# Mutating a minibinder against a bacterial glyoxalase superfamily protein

The target was a bacterial glyoxalase/bleomycin resistance protein/dioxygenase superfamily protein.

Target sequence: MQAHLRIARPVSDLSRVESMYCAALSLIVLAKFQDHQGFDGLMLGRSGMDYHFEFTQCREHPVAPTPTREDLLVFYAPDRVEWQSTCDRLAESGFVCVASLNPYWDVSGKTFEDHDGYRIVLQNSAWPS

Starting binder sequence: RDEIEAVVARDPRVRLVEMRPKTNPLIPDAPGGVYYEVRVEYRTKDGKKGLLIAPGPYLEIFLREMARYADQ

Structure prediction before any mutation:
Amino acid sequence: MQAHLRIARPVSDLSRVESMYCAALSLIVLAKFQDHQGFDGLMLGRSGMDYHFEFTQCREHPVAPTPTREDLLVFYAPDRVEWQSTCDRLAESGFVCVASLNPYWDVSGKTFEDHDGYRIVLQNSAWPS
Amino acid sequence: RDEIEAVVARDPRVRLVEMRPKTNPLIPDAPGGVYYEVRVEYRTKDGKKGLLIAPGPYLEIFLREMARYADQ
Repeated sequence: MQAHLRIARPVSDLSRVESMYCAALSLIVLAKFQDHQGFDGLMLGRSGMDYHFEFTQCREHPVAPTPTREDLLVFYAPDRVEWQSTCDRLAESGFVCVASLNPYWDVSGKTFEDHDGYRIVLQNSAWPS
Repeated sequence: RDEIEAVVARDPRVRLVEMRPKTNPLIPDAPGGVYYEVRVEYRTKDGKKGLLIAPGPYLEIFLREMARYADQ
């Protein structure tokens, strides 16, 4: 299947997610919507990528984020300079660098957790390698 | 700018609220990273109002998506 991926997640703070994810991953705001059938939302991405994020808050029935430590998004950044720069931006934007539950991810990468517990792994390798 | 107004004019359920010039070097096809941030108000089938805010190049894409939700 050739497809575009939307990563849809409930969040506790839309403006905090906007600043963190845009700074860390070099994303832009593709759209914001307010009170669309009770949801506020934020779409982050970039032209030419096969994915984007949709972050939402339901005004009347808030959904608490409940990711497990094994719910991961993994990015492969083979260039060491770009990998390090992205790690630095993740930390500077408010992600916390944590030990991965599965130590496999710590061999060639770092795991970062946002304020809602969502985890990003940044691998310093190509896929496929 | 004129393309943004044309997009909005095609759908009577959509009203242009505001356009503001902004700079983001990551926006494609924007000279010097300059683009309009566009605010539009739209109506759902049940008459409720929503607000969409998007860069001009992404406005029509997401306006079509909001129109699909409005027809539910």

All structures and binding outcomes described here were predicted by a model, and none was measured in an experiment.

## L51Y

The first variant, L51Y in the binder's third strand, ranked about level with the start, which remained the working design. Leu51 had packed against the target's Gln34 and shared a backbone hydrogen bond with it. Tyrosine lost the packing but kept the bond, which needs no side-chain atoms, and the binder's Arg39 gained a hydrogen bond to Gln34.

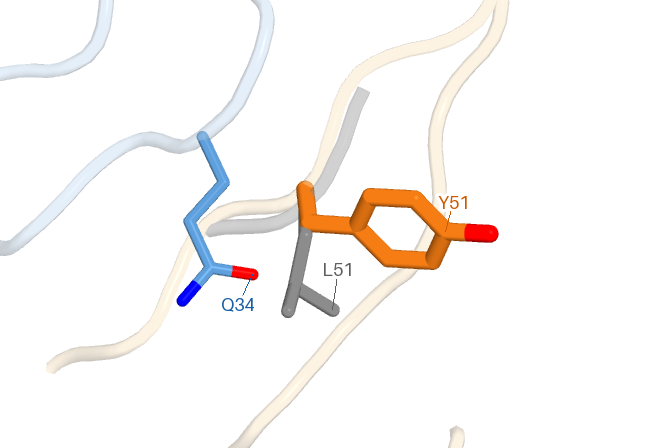
L51Y beside the target's Gln34, with the old side chain in gray, the new one in orange and the target residue in blue. Each close-up shows one of several predicted models, with close polar atoms joined by dashes; some don't hold up in repeat predictions, and the text doesn't count them.

## L52Y

One position along, L52Y came out far behind in the prediction. Leu52 had only grazed the target's Ala31 and Lys32, yet with tyrosine the model could not place the binder reliably. There may have been too little room for an aromatic ring.

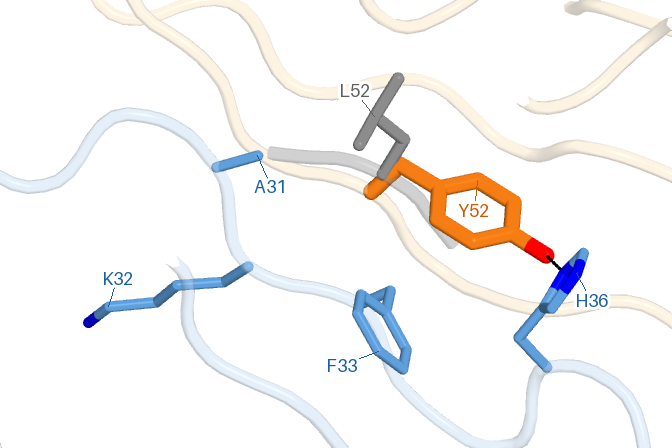
L52Y with the target's Ala31, Lys32, Phe33 and His36.

## T44L/Y69R

T44L/Y69R ranked better and became the working design. In the binder's second helix, Tyr69 had rested against the target's His36 and made a backbone hydrogen bond to Gln37. Arginine gave up that bond, kept the packing and formed a salt bridge with the target's Glu54, despite lying near the target's positively charged Arg6.

In the binder's second strand, Leu44 brushed target residues Asp35, His36 and Gln37, where threonine had made no lasting contact. The salt bridge was a plausible source of the gain, but neither mutation was tested alone.

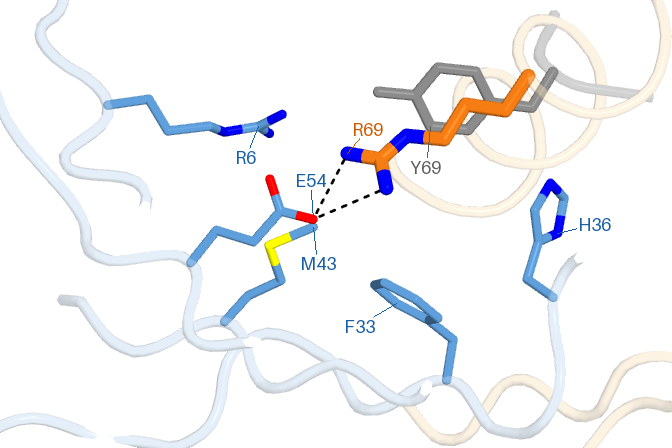
Y69R among the target's Arg6, Phe33, His36, Met43 and Glu54.

## I27M/P28E

The loop mutations I27M/P28E made the design more likely to bind, by the model, and both were carried forward. Met27 lay against the target's Ile28, as isoleucine had. Glu28 traded proline's contact with the target's Ser47 for a salt bridge to the neighboring Arg46, while the binder's Asp29 gained a hydrogen bond to Ser47. Together the mutations may have suited this polar target loop better while preserving the hydrophobic contact beside it.

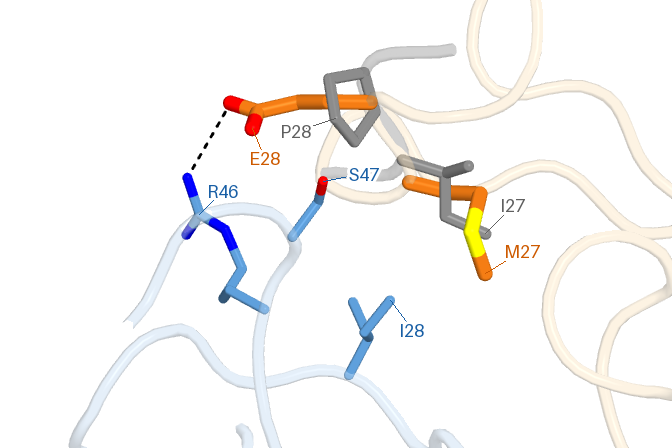
I27M and P28E near the target's Ile28, Arg46 and Ser47.

## P55W/E65W

P55W/E65W ranked far worse than the working design. The binder's Pro55, in the third strand, had packed against the target's Leu30, and Glu65, in the second helix, had formed a salt bridge with the target's Arg6. With two tryptophans, no trustworthy arrangement of the complex emerged. Added bulk, the lost charge or both could have been responsible.

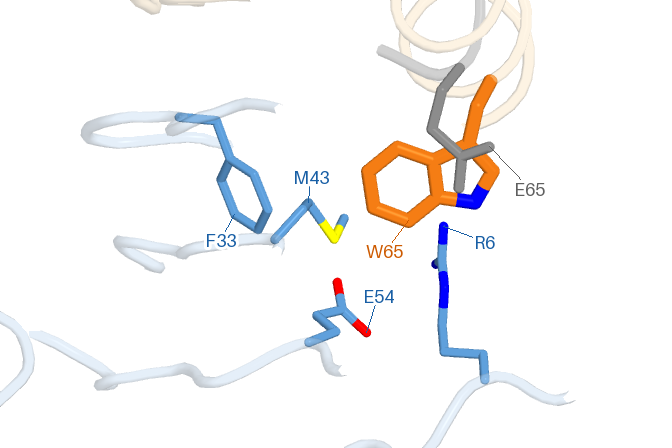
E65W with the target's Arg6, Phe33, Met43 and Glu54.

## D29Q/I53E

D29Q/I53E left the ranking essentially unchanged and was not kept. In the binder's loop, Gln29 leaned on the target's Ser47 in place of aspartate's hydrogen bond. In the third strand, Glu53 retained isoleucine's backbone bond to the target's Lys32. The target's His36 lost its contacts with the binder's Tyr42 and Met66 but gained one with Leu44, at no evident net cost.

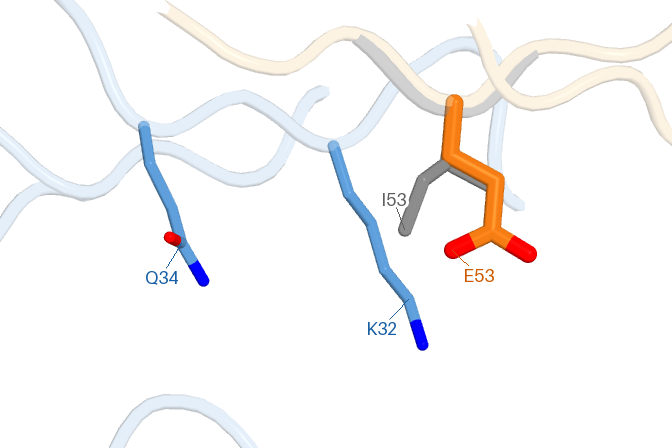
I53E beside the target's Lys32 and Gln34.

## L26V/D29N

With L26V/D29N, the binder came out behind in the prediction. Its Leu26 had touched the target's Ser26, Ile28 and Arg46, and the shorter valine no longer reached Ser26. Asn29 kept only a faint contact with the target's Ser47, where aspartate had made a hydrogen bond. New packing by the binder's Leu44 and Tyr58, on the target's His36 and Ile28 respectively, apparently did not make up for the looser loop.

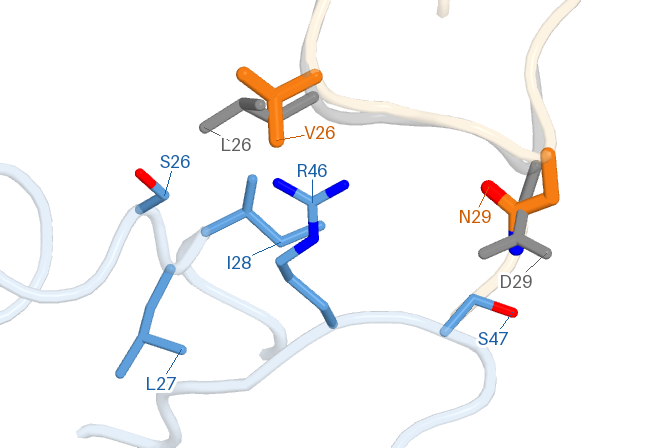
L26V and D29N with the target's Ser26, Leu27, Ile28, Arg46 and Ser47.

## A54H

The single mutation A54H left the design far less likely to bind, by the model. Ala54, in the binder's third strand, had sat against the target's Ala31, and histidine yielded no dependable bound structure. Two alanines can approach very closely, so the ring probably did not fit.

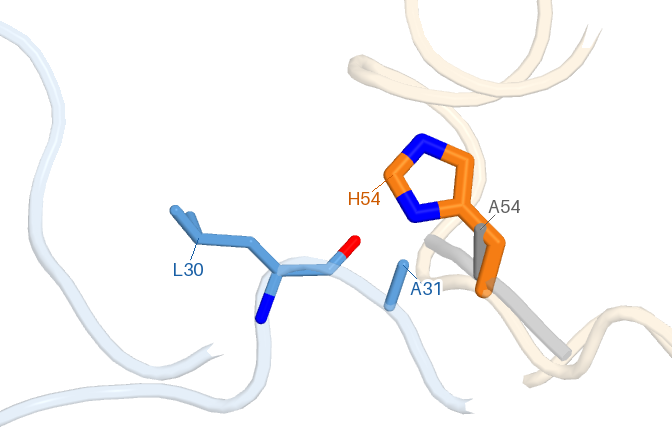
A54H next to the target's Leu30 and Ala31.

## L26S/M66Y

L26S/M66Y fell far behind the working design. The small, polar serine gave up leucine's packing against the target's Ser26, Ile28 and Arg46, and merely skimmed Ile28. In the binder's second helix, Tyr66 met the target's Phe33 and His36, as methionine had. The contacts pointed toward the loop as the problem, although a cost from tyrosine could not be excluded.

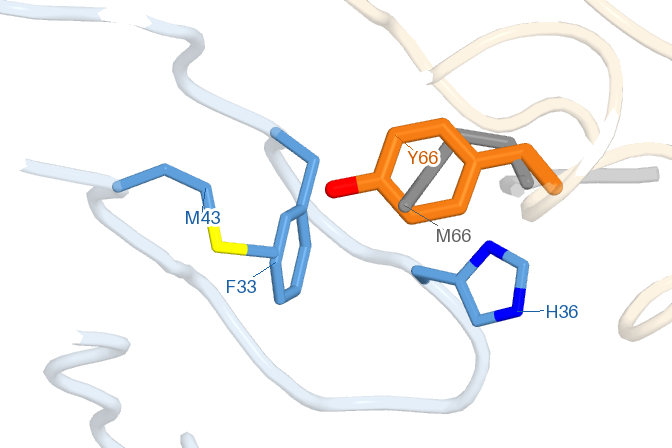
M66Y with the target's Phe33, His36 and Met43.

## L26R

L26R ranked on a par with the working design, which kept its leucine. Arginine preserved the packing against the target's Ser26, Ile28 and Arg46 and added hydrogen bonds to the target backbone at Cys22 and Leu27. It also brought a positive charge close to Arg46, which may have offset those bonds. Alongside the valine and serine variants, this suggested that reach mattered at binder position 26.

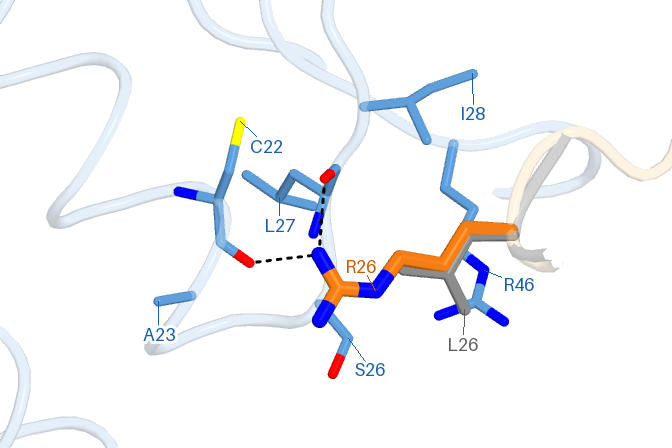
L26R among the target's Cys22, Ala23, Ser26, Leu27, Ile28 and Arg46.

## P21R/I53T

The prediction hardly moved for P21R/I53T, and the pair was set aside. Position 21, in the binder's first strand, had no consistent target contact as either residue. Thr53 held the same backbone bond to the target's Lys32 as isoleucine and glutamate, suggesting that the side chain there mattered little.

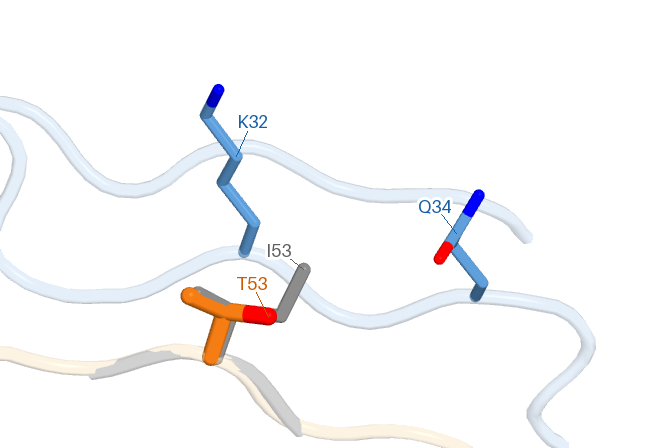
I53T beside the target's Lys32 and Gln34.

## L51F/F62G

L51F/F62G ranked worse. The binder's Phe51 kept the backbone bond to the target's Gln34 but lost leucine's packing. In the second helix, Phe62 had covered a hydrophobic target patch of Leu30, Ala31 and Met43, whereas glycine made only glancing contact with Phe33. The binder's Met66 also came away from the target's His36. Uncovering the patch was a likely cause, and glycine tends to destabilize helices as well.

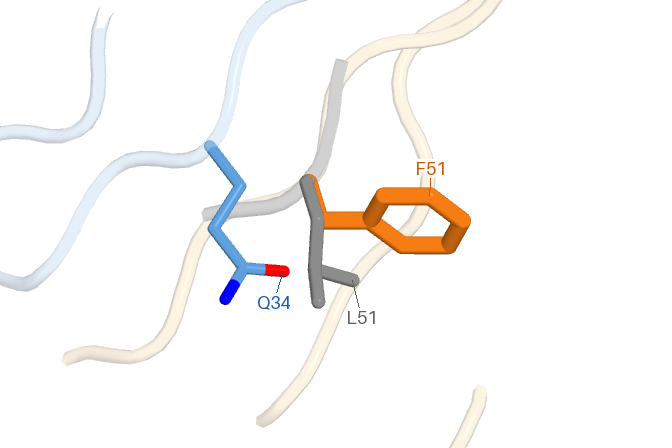
L51F next to the target's Gln34.

## A54S/F62V

By the model, A54S/F62V was less likely to bind. Ser54 exchanged alanine's packing on the target's Ala31 for a hydrogen bond to the backbone of Leu30. Val62 reached only Ala31 in the patch that phenylalanine had covered.

Elsewhere, the binder's Tyr58 gained contact with the target's Ile28 and a hydrogen bond to the Ser47 backbone, while the binder's Glu65 came near the like-charged Glu54 of the target. The result again fitted a need for a large side chain at position 62, though neither variant isolated it.

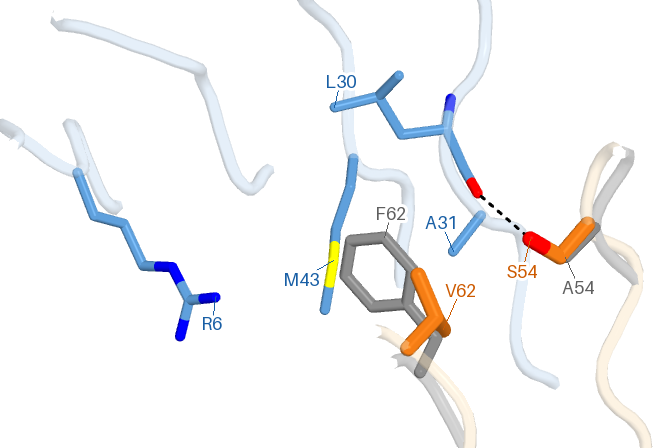
A54S and F62V with the target's Arg6, Leu30, Ala31 and Met43.

## L51Y on the updated working design

Tried in this later background, L51Y again finished about even and was not adopted. This time tyrosine kept both of leucine's interactions with the target's Gln34, the backbone bond and the packing, so the larger ring seemed to offer nothing extra.

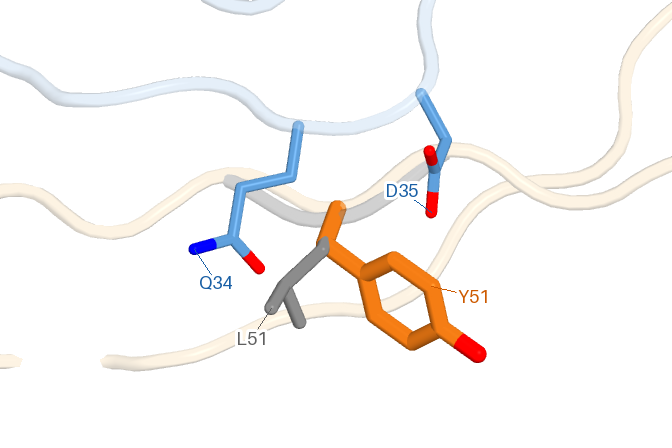
L51Y near the target's Gln34 and Asp35.

## A67L

A67L came out ahead in the prediction and joined the working design. Neither alanine nor leucine at this position in the second helix made a persistent contact with the target, so the contacts did not explain the gain. Better packing within the binder was one possibility.

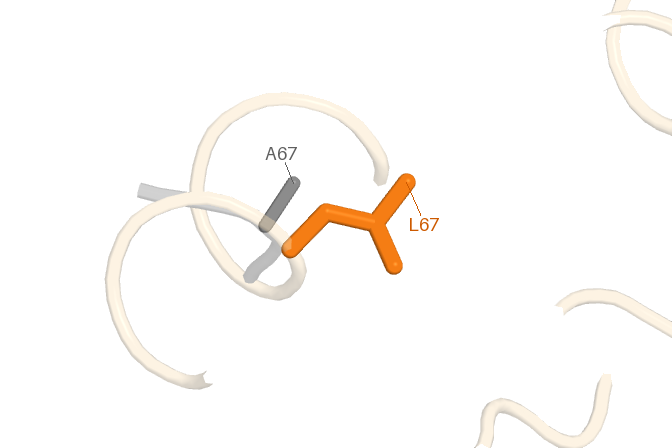
A67L, with no target residue close enough to be drawn.

## K49G/L52F

K49G/L52F, both in the third strand, ranked far worse. Gly49 lightly touched the target's Asp35, as lysine had. Phe52 pressed against the target's Ala31, where leucine had only brushed Ala31, Lys32 and Phe33. The target's His36 gained a backbone hydrogen bond from the binder's Met66 but lost its packing with Arg69. As with L52Y, a ring may have crowded the interface, and glycine may also have loosened the strand.

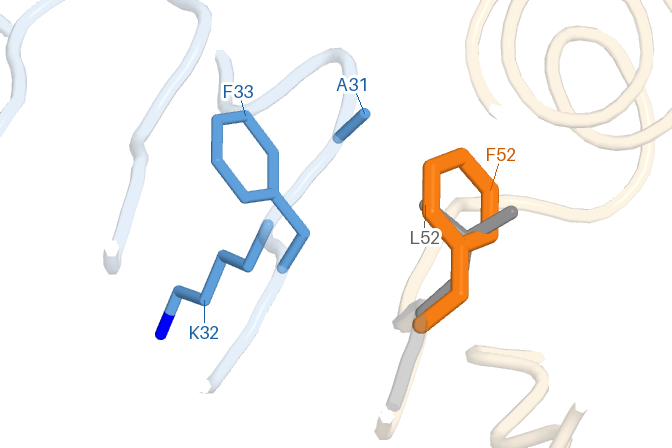
L52F with the target's Ala31, Lys32 and Phe33.

## P55Y/R69L

The model judged P55Y/R69L far less likely to bind. Tyr55 kept proline's contact with the target's Leu30, added a backbone hydrogen bond to it and reached Ile28. Leu69 still lay against the target's His36 but lost the salt bridge to Glu54, along with the positive charge near Arg6. Losing that bridge, replacing the compact, rigid proline or both apparently outweighed the added contacts.

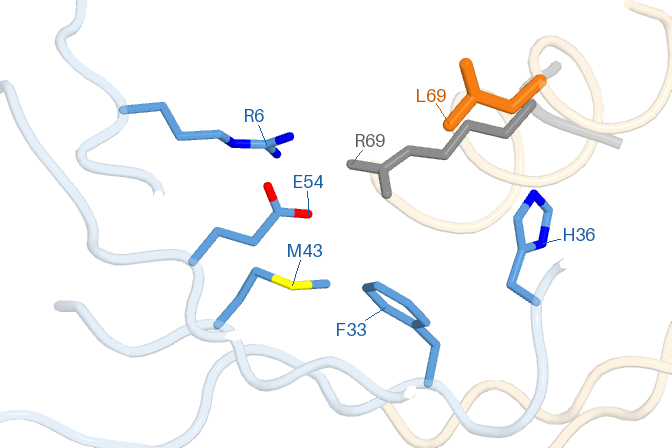
R69L among the target's Arg6, Phe33, His36, Met43 and Glu54.

## The final design: I27M/P28E/T44L/A67L/Y69R

The best design overall carried I27M/P28E/T44L/A67L/Y69R. It ranked far better than the start, and its interface was predicted with confidence.

Final binder sequence: RDEIEAVVARDPRVRLVEMRPKTNPLMEDAPGGVYYEVRVEYRLKDGKKGLLIAPGPYLEIFLREMLRRADQ

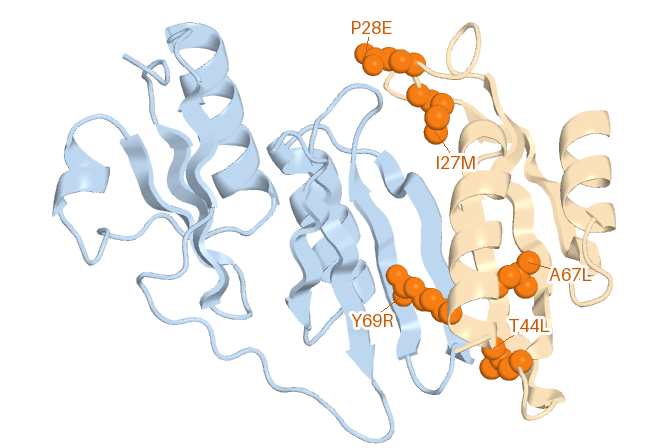
The final complex, with the target in pale blue, the binder in pale orange and the side chains that differ from the start as orange spheres.

## What this target wants from a binder

The predictions favored a binder strand paired with the target's Lys32 and Gln34 through the backbone of positions 53 and 51, where several side chains were tolerated. Their neighbors appeared more selective, favoring leucine at 52, a small alanine at 54 and proline at 55.

In the binder's second helix, the preferred designs placed a large hydrophobic Phe62 over the target's Leu30, Ala31 and Met43, and Met66 against its Phe33 and His36. The binder's Tyr42 also engaged His36. Complementary charges accompanied this packing, with binder Glu65 meeting target Arg6 and binder Arg69 meeting target Glu54. Leucine outranked alanine at 67 without steadily touching the target.

In the binder's loop, the model favored a side chain at 26 long enough to span the target's Ser26, Ile28 and Arg46, a hydrophobic residue at 27, and acidic residues at 28 and 29 facing the target's Arg46 and Ser47.

The clearest things to avoid were bulky rings at binder positions 52 and 54. The predictions also went against shrinking 26 or 62, placing an aromatic residue at 55 and removing the charge at 65 or 69, although that evidence came only from paired mutations.